# Binding a 4Fe-4S Ferredoxin-Type Protein with a Nanobody

The target is a 4Fe-4S ferredoxin-type domain-containing protein from Chloroflexota.

Target sequence: MSPLSARTDVPRIDDDRCRCCRRCLAAQTCRYHAFIRFDREEPPVIDAARCGGCRICIPACPFDAVLPPNGRDLPPW

Starting nanobody, with residues counted straight along the chain: QVQLVESGGGLVQAGGSLRLSCAASGRDFIPITMGWFRQAPGKERDIVAAINLIIGLTYYADSVKGRFTISRDNAKNTVYLQMNSLKPEDTAVYYCNAHGYDYPNYNYRKSWGQGTQVTVSS

In silico complex, binder last:
Amino acid sequence: MSPLSARTDVPRIDDDRCRCCRRCLAAQTCRYHAFIRFDREEPPVIDAARCGGCRICIPACPFDAVLPPNGRDLPPW
Amino acid sequence: QVQLVESGGGLVQAGGSLRLSCAASGRDFIPITMGWFRQAPGKERDIVAAINLIIGLTYYADSVKGRFTISRDNAKNTVYLQMNSLKPEDTAVYYCNAHGYDYPNYNYRKSWGQGTQVTVSS
Repeated sequence: MSPLSARTDVPRIDDDRCRCCRRCLAAQTCRYHAFIRFDREEPPVIDAARCGGCRICIPACPFDAVLPPNGRDLPPW
Repeated sequence: QVQLVESGGGLVQAGGSLRLSCAASGRDFIPITMGWFRQAPGKERDIVAAINLIIGLTYYADSVKGRFTISRDNAKNTVYLQMNSLKPEDTAVYYCNAHGYDYPNYNYRKSWGQGTQVTVSS
């Protein structure tokens, strides 16, 4: 298991909902550049070391592919 | 709660244009993304266009690129869909959608309008 991360509660990407858009609106909204994309045909991942915890990316995906950290709830901030 | 009001639908000849409007209203709502989806008979509802209201970036389905333009009114929570060069296959019910947060608790909210019919005849 990985080393210590300051923000293990970052939003998650739902692979089933993600359409692997050429211009990911959620990623482009992220001021911390925390969305990492290894392959154009795969969903991005969110780098916990970069993420600032603002969660603005959750409503930024029109396909609902960016989930709250626990994968269920609409968290209060 | 959030109310989304669509307008601008109707019947138009192929090659024509329509402009749809969607106003998001409701106490204590902060929209982050607004967009348009459409549902043709016998098909699933699918995206047409979306705009991020923070940074102004847009998304378009491949089938509408170059013909449709989504835009926003900076003074209001209103988005527009300018539909040019309409084709019969654009015939559908068009739904406005908003993703955002309510205030003051910042709970995530997703809301849909009631839909507006667009019919493109040959």

Everything said here about structure and binding is a structural model's prediction: likely, but not tested by experiment.

## The CDR2 floor and the base of CDR3

Q: Start with Ala50, in the binder's CDR2. The first candidate makes the change A50E. Is it a worse binder than the starting design?

A: Yes, it is predicted to bind much worse, so the starting design remains the current lead. Ala50 is a small side chain resting against the target's Pro62. With glutamate there, the model no longer settles on a dependable placement, so there are no new contacts to read. The likely trouble is that a longer, charged side chain has replaced a small nonpolar one beside a nonpolar proline.

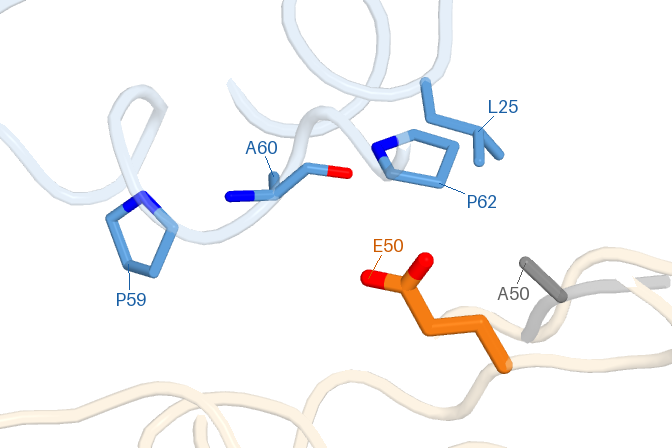
A50E in close-up, with the old side chain in gray, the new one in orange and the target's Leu25, Pro59, Ala60 and Pro62 in blue. Each close-up shows one of several predicted models, with close polar atoms joined by dashes; the text follows the consensus of the predictions, so the two can differ.

Q: Now His99, in the binder's CDR3. The change is H99R. Would you keep this candidate or drop it?

A: Keep it; binding is predicted to improve, and H99R becomes the current lead. His99 packs against the target's Pro59 and Pro62 and hydrogen-bonds to the backbone of Cys61. Arg99 keeps both prolines, moves its hydrogen bond to the backbone of Pro62, and adds a salt bridge with the target's Asp64. That new pairing of opposite charges probably accounts for much of the gain. Elsewhere, the binder's Tyr108 also picks up Pro75.

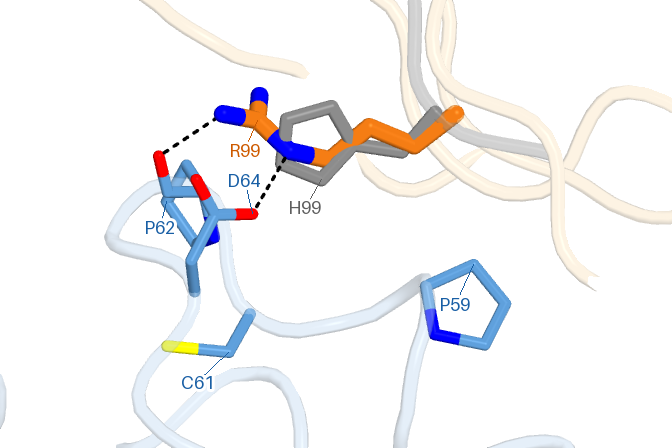
H99R in close-up, with the target's Pro59, Cys61, Pro62 and Asp64.

Q: The next candidate pairs T33F, in CDR1, with R99I, in CDR3. Does the pair leave binding intact?

A: No, binding is predicted to be badly impaired, and the current lead stands. In the lead, Thr33 hydrogen-bonds to the backbone of the target's Pro59, while Arg99 holds its prolines and its salt bridge with Asp64. The model finds no trustworthy pose for the double change. Isoleucine cannot pair with Asp64, and phenylalanine cannot replace threonine's side-chain hydrogen bond, so either could be to blame; the two were not tried separately.

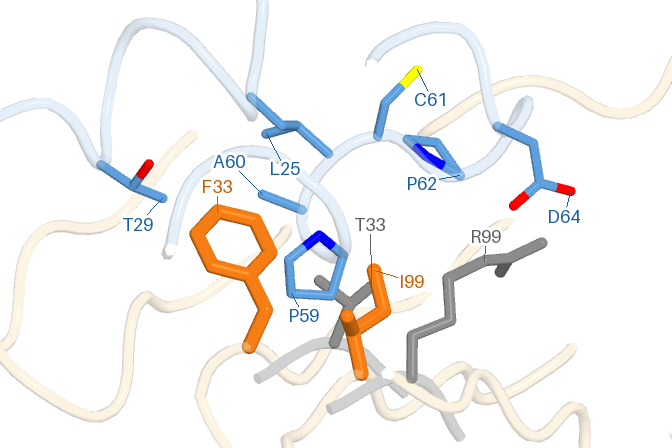
R99I and T33F in close-up, with the target's Leu25, Thr29, Pro59, Ala60, Cys61, Pro62 and Asp64.

## The rim of CDR2 and the far side of CDR3

Q: Here two changes arrive together: L57Q in CDR2 and G100Y in CDR3. Assess whether this candidate is likely to gain or lose affinity for the target.

A: Likely neither; predicted affinity about holds, and the current lead is kept. Leu57 packs on the target's Arg23, Leu25 and Gln28, whereas Gln57 keeps only Gln28. At position 100, glycine and tyrosine alike just graze Pro59. Around them, contacts are traded: the binder's Tyr108 gains Arg55 and the backbone of Cys54 but gives up Pro75, and Tyr101 loses its hold on Arg55 and Pro59. These swaps may roughly cancel.

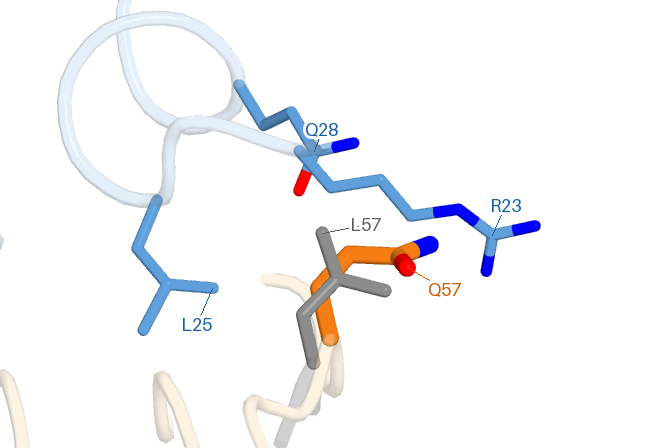
L57Q in close-up, with the target's Arg23, Leu25 and Gln28.

Q: Consider Tyr108, in CDR3, and the change Y108H. Is binding to the target preserved?

A: Yes, it is predicted to be essentially preserved, though not improved, so the lead stays as it is. Tyr108 packs on the target's Ile58, Pro59, Leu74 and Pro75 and hydrogen-bonds to Asp64. His108 gives up Pro75 and the Asp64 bond but still packs on Ile58, Pro59 and Leu74. Histidine is also a flat aromatic ring, which may be why it can stand in here.

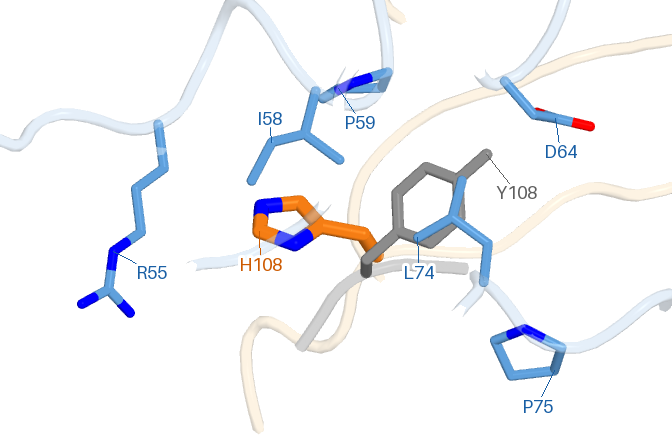
Y108H in close-up, with the target's Arg55, Ile58, Pro59, Asp64, Leu74 and Pro75.

Q: Return to position 57, this time with L57G. Is this candidate a worse binder than the current lead?

A: No, it is predicted to bind better, and it becomes the current lead. That may surprise you, because leucine's packing on the target's Arg23, Leu25 and Gln28 shrinks to a light brush against Leu25 and Gln28. Nearby, the binder's Ile55 now packs on Thr29 and Tyr59 on Cys21. Those additions are modest, and the contacts do not fully explain the gain. What they do show is that a large side chain is not required here.

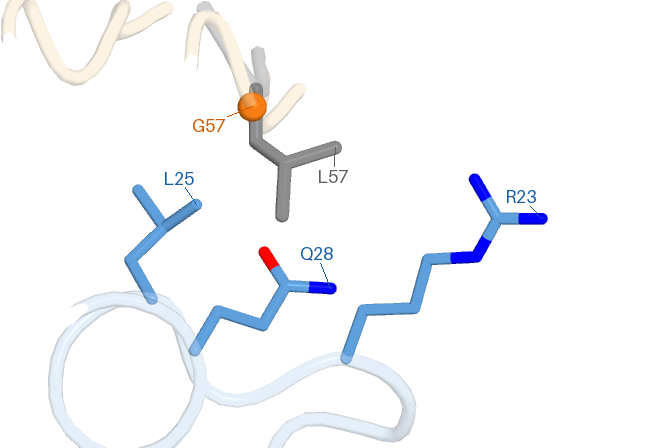
L57G in close-up, with the target's Arg23, Leu25 and Gln28.

## CDR1 and the outer contacts of CDR3

Q: Ile32 sits in CDR1. Change it to its near twin: I32L. Would you keep this candidate or drop it?

A: Drop it; binding is predicted to suffer, and the current lead remains. Ile32 packs on the target's Ile56, Pro59 and Ala60. Leu32 still reaches Ile56 and Pro59 but loses Ala60. The two side chains are equally greasy and equal in size, so their different branching is the likely cause: leucine seems to fill this spot less well.

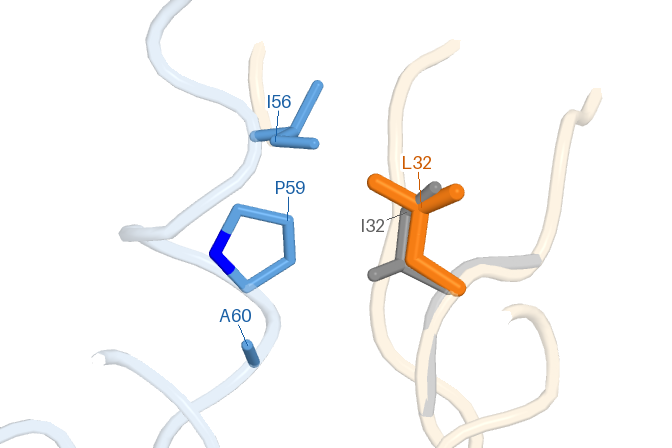
I32L in close-up, with the target's Ile56, Pro59 and Ala60.

Q: Next come I32P, in CDR1, and K110S, in CDR3, made together. Do they leave binding intact?

A: No, predicted binding is severely impaired, and the lead is unchanged. Before the changes, Ile32 has its nonpolar packing, and Lys110 forms a salt bridge with the target's Asp64, packs on Trp77 and shares a backbone-to-backbone hydrogen bond with it. Afterwards the model offers no reliable pose. Serine has no charge to offer Asp64, and proline is a smaller, more rigid residue than isoleucine. Either loss could matter, and this candidate cannot tell them apart.

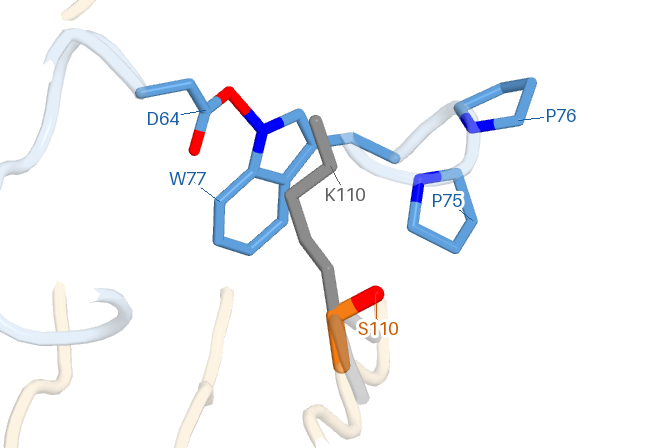
K110S in close-up, with the target's Asp64, Pro75, Pro76 and Trp77.

Q: Back to position 108, now with Y108R. Assess whether this candidate is likely to gain or lose affinity for the target.

A: It is likely to lose affinity, by the model's prediction, and the current lead holds its place. Tyr108 packs on the target's Ile58, Pro59, Leu74 and Pro75 and hydrogen-bonds to Asp64. Arg108 keeps Ile58 and Leu74 and finds Pro68, but lets go of the rest. Histidine held steady at this position, so the loss of an aromatic ring among largely nonpolar neighbors is a reasonable suspect.

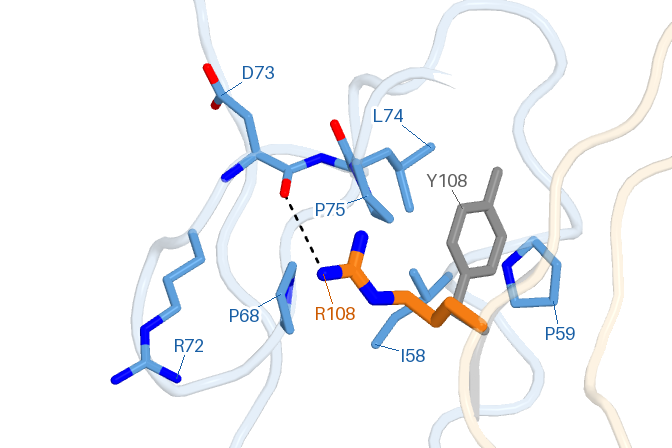
Y108R in close-up, with the target's Ile58, Pro59, Pro68, Arg72, Asp73, Leu74 and Pro75.

Q: Thr33, in CDR1, is now changed by itself: T33D. Is binding to the target preserved?

A: No, it is predicted to be greatly reduced, and the lead does not change. Thr33 makes a side-chain hydrogen bond to the backbone of the target's Pro59. With aspartate the model has no dependable pose, so that bond cannot be counted on. Aspartate is close to threonine in size, which points to its negative charge as the probable problem.

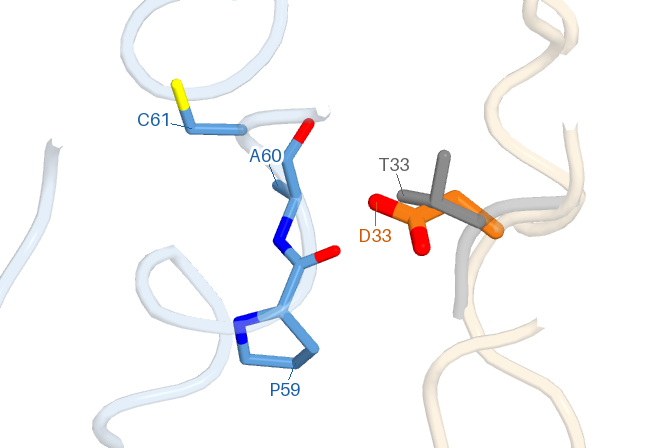
T33D in close-up, laid onto the earlier design's pose, with the target's Pro59, Ala60 and Cys61.

## From the edge of CDR2 across CDR3

Q: Thr58, in CDR2, becomes serine: T58S. Is this candidate a worse binder than the current lead?

A: No, it is predicted to bind about the same, and the lead is retained. Threonine and serine both touch the target's Leu25 only lightly, and they are chemically close, so a quiet result makes sense. Some packing does slip elsewhere, between the binder's Tyr108 and Ile58 and between Lys110 and Trp77, without a visible cost.

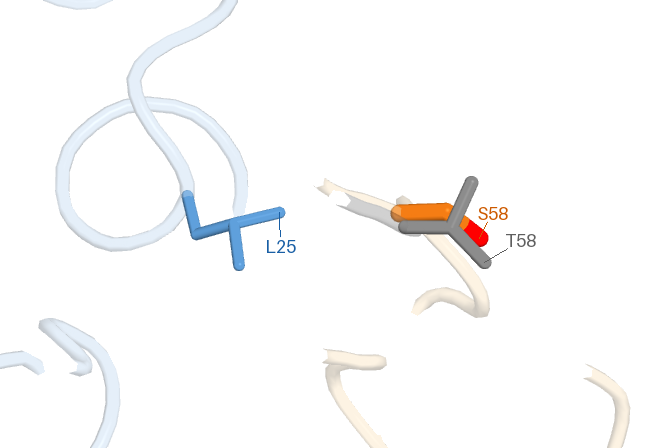
T58S in close-up, with the target's Leu25.

Q: Now R99E and G100Y, neighbors in CDR3, are changed together. Would you keep this candidate or drop it?

A: Drop it; binding is predicted to suffer heavily, and the current lead stays. Arg99 has its packing on the target's Pro59 and Pro62, its hydrogen bond to the backbone of Pro62 and its salt bridge with Asp64. With the pair changed, no pose is reliable. Glutamate would put a negative charge near the negative Asp64, a likely source of trouble. G100Y was tolerated earlier alongside L57Q, but its share here is not isolated.

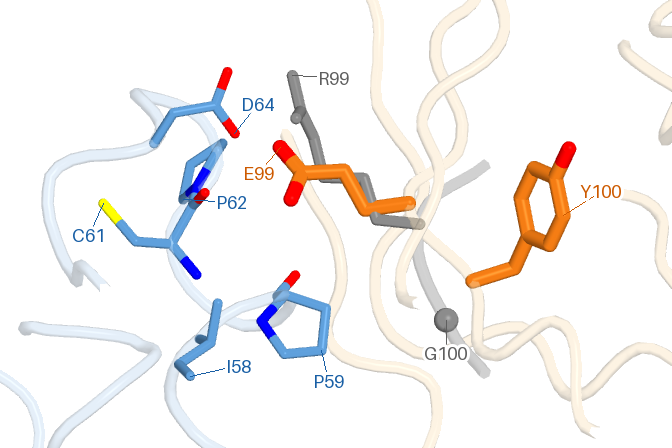
R99E and G100Y in close-up, with the target's Ile58, Pro59, Cys61, Pro62 and Asp64.

Q: Tyr101, also in CDR3, becomes methionine: Y101M. Does that leave binding intact?

A: Yes, it is predicted to be essentially untouched, and the lead is not replaced. Tyr101 hydrogen-bonds to the backbone of the target's Arg55 and packs on Pro59. Met101 gives up that bond but packs on Arg55, Ile56 and Pro59. Broader nonpolar packing may be making up for the lost hydrogen bond.

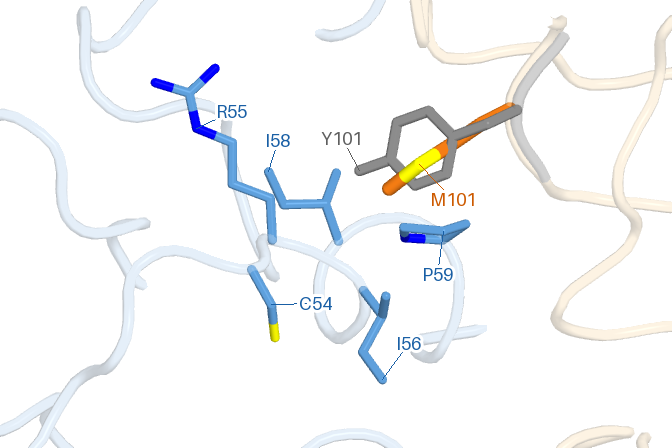
Y101M in close-up, with the target's Cys54, Arg55, Ile56, Ile58 and Pro59.

Q: Asn107, in CDR3, becomes aspartate: N107D. Assess whether this candidate is likely to gain or lose affinity for the target.

A: Likely neither; affinity is predicted to hold, and the lead carries on unchanged. Neither Asn107 nor Asp107 keeps a steady contact with the target, so even an added negative charge has little to act on directly.

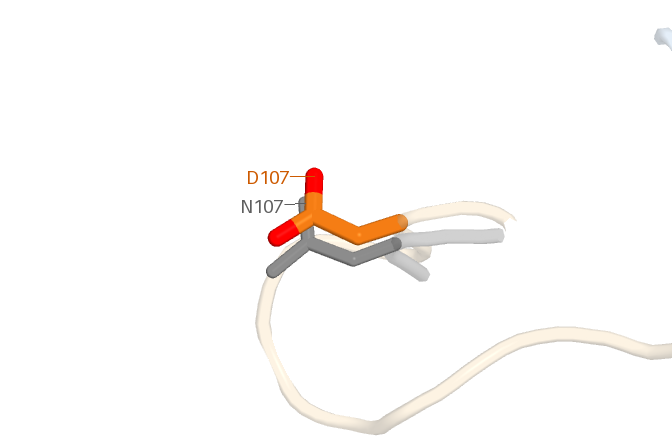
N107D in close-up, with no target residue near enough to be drawn.

## The middle of CDR2 and its partners in CDR3

Q: Asn52, in the middle of CDR2, becomes leucine: N52L. Is binding to the target preserved?

A: Preserved and, by prediction, improved; N52L becomes the current lead. Asn52 only skims the target's Leu25, Thr29 and Ala60. Leu52 packs firmly on all of them and on Gln28 as well. Replacing a polar side chain with a nonpolar one probably suits this patch, especially Leu25 and Ala60. The binder's Tyr59 also gains Leu25, while Ile55 loses Thr29.

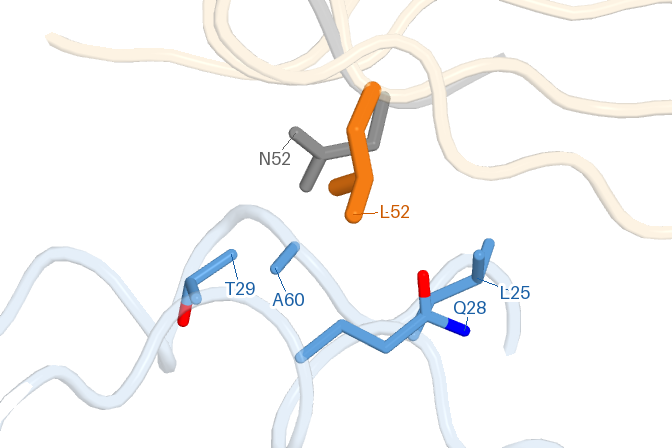
N52L in close-up, with the target's Leu25, Gln28, Thr29 and Ala60.

Q: Two changes come together: I55Q in CDR2 and Y108H in CDR3. Is this candidate a worse binder than the current lead?

A: No, it is predicted to bind better, and it takes over as the current lead. Ile55 packs on the target's Gln28; Gln55 packs on Gln28 and Thr29, where a polar side chain may be at home among polar neighbors. His108 keeps Ile58, Pro59 and Leu74 but loses Pro68. Some contacts elsewhere fade, including the hydrogen bond from Thr33 to Pro59. Y108H alone made no difference in an earlier lead, which hints at I55Q, but the credit remains unassigned.

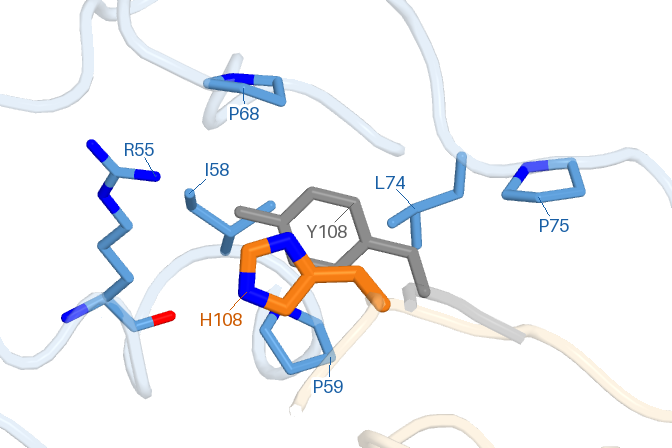
Y108H in close-up, with the target's Arg55, Ile58, Pro59, Pro68, Leu74 and Pro75.

Q: Try N107D once more, now on this newer lead. Would you keep it or drop it?

A: Either way; predicted binding doesn't shift, and the current lead stays. As before, neither asparagine nor aspartate makes a lasting contact with the target, so the same reading applies.

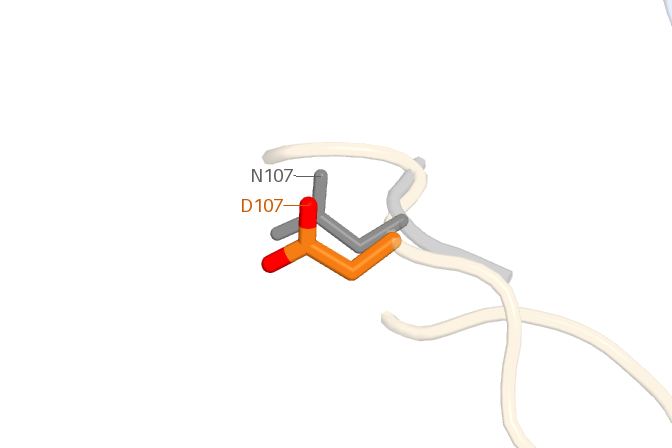
N107D in close-up on the newer lead, with no target residue near enough to be drawn.

## What this target wants from a binder

The overall best is the candidate that brought in I55Q and Y108H, on top of H99R, L57G and N52L. It is predicted to bind far better than the starting design.

Final design: QVQLVESGGGLVQAGGSLRLSCAASGRDFIPITMGWFRQAPGKERDIVAAILLIQGGTYYADSVKGRFTISRDNAKNTVYLQMNSLKPEDTAVYYCNARGYDYPNYNHRKSWGQGTQVTVSS

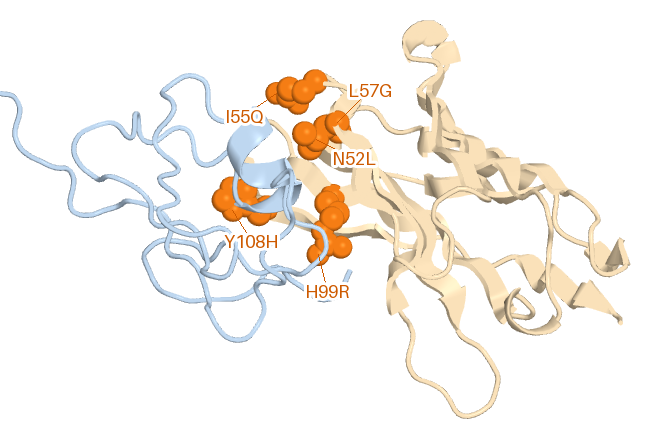
The whole final complex, with the target in pale blue, the binder in pale orange and the side chains that differ from the start as orange spheres.

The predictions favor a binder that meets the target's nonpolar surface with well-fitted nonpolar side chains and answers Asp64 with positive charge. In CDR1, position 32 favors isoleucine over even leucine, and position 33 favors threonine, with a negative charge there strongly disfavored. In CDR2, position 50 should stay small and uncharged against Pro62, and position 52 favors leucine. Position 57 does well with glycine. Glutamine at 55 looks promising, though it was tried only together with Y108H.

In CDR3, arginine at 99 is the clearest asset, joining proline packing to a salt bridge with Asp64. Both replacements tried there fared badly, though each came with a second change. Lysine at 110 also pairs with Asp64 and is worth keeping, although its own weight was never isolated. Position 108 accepts tyrosine or histidine but not arginine. Positions 58, 101 and 107 tolerated the changes tried, so they offer some freedom.

Above all, avoid placing acidic side chains at 33, 50 or 99, and do not assume that more contact always means better binding: glycine at 57 is the counterexample.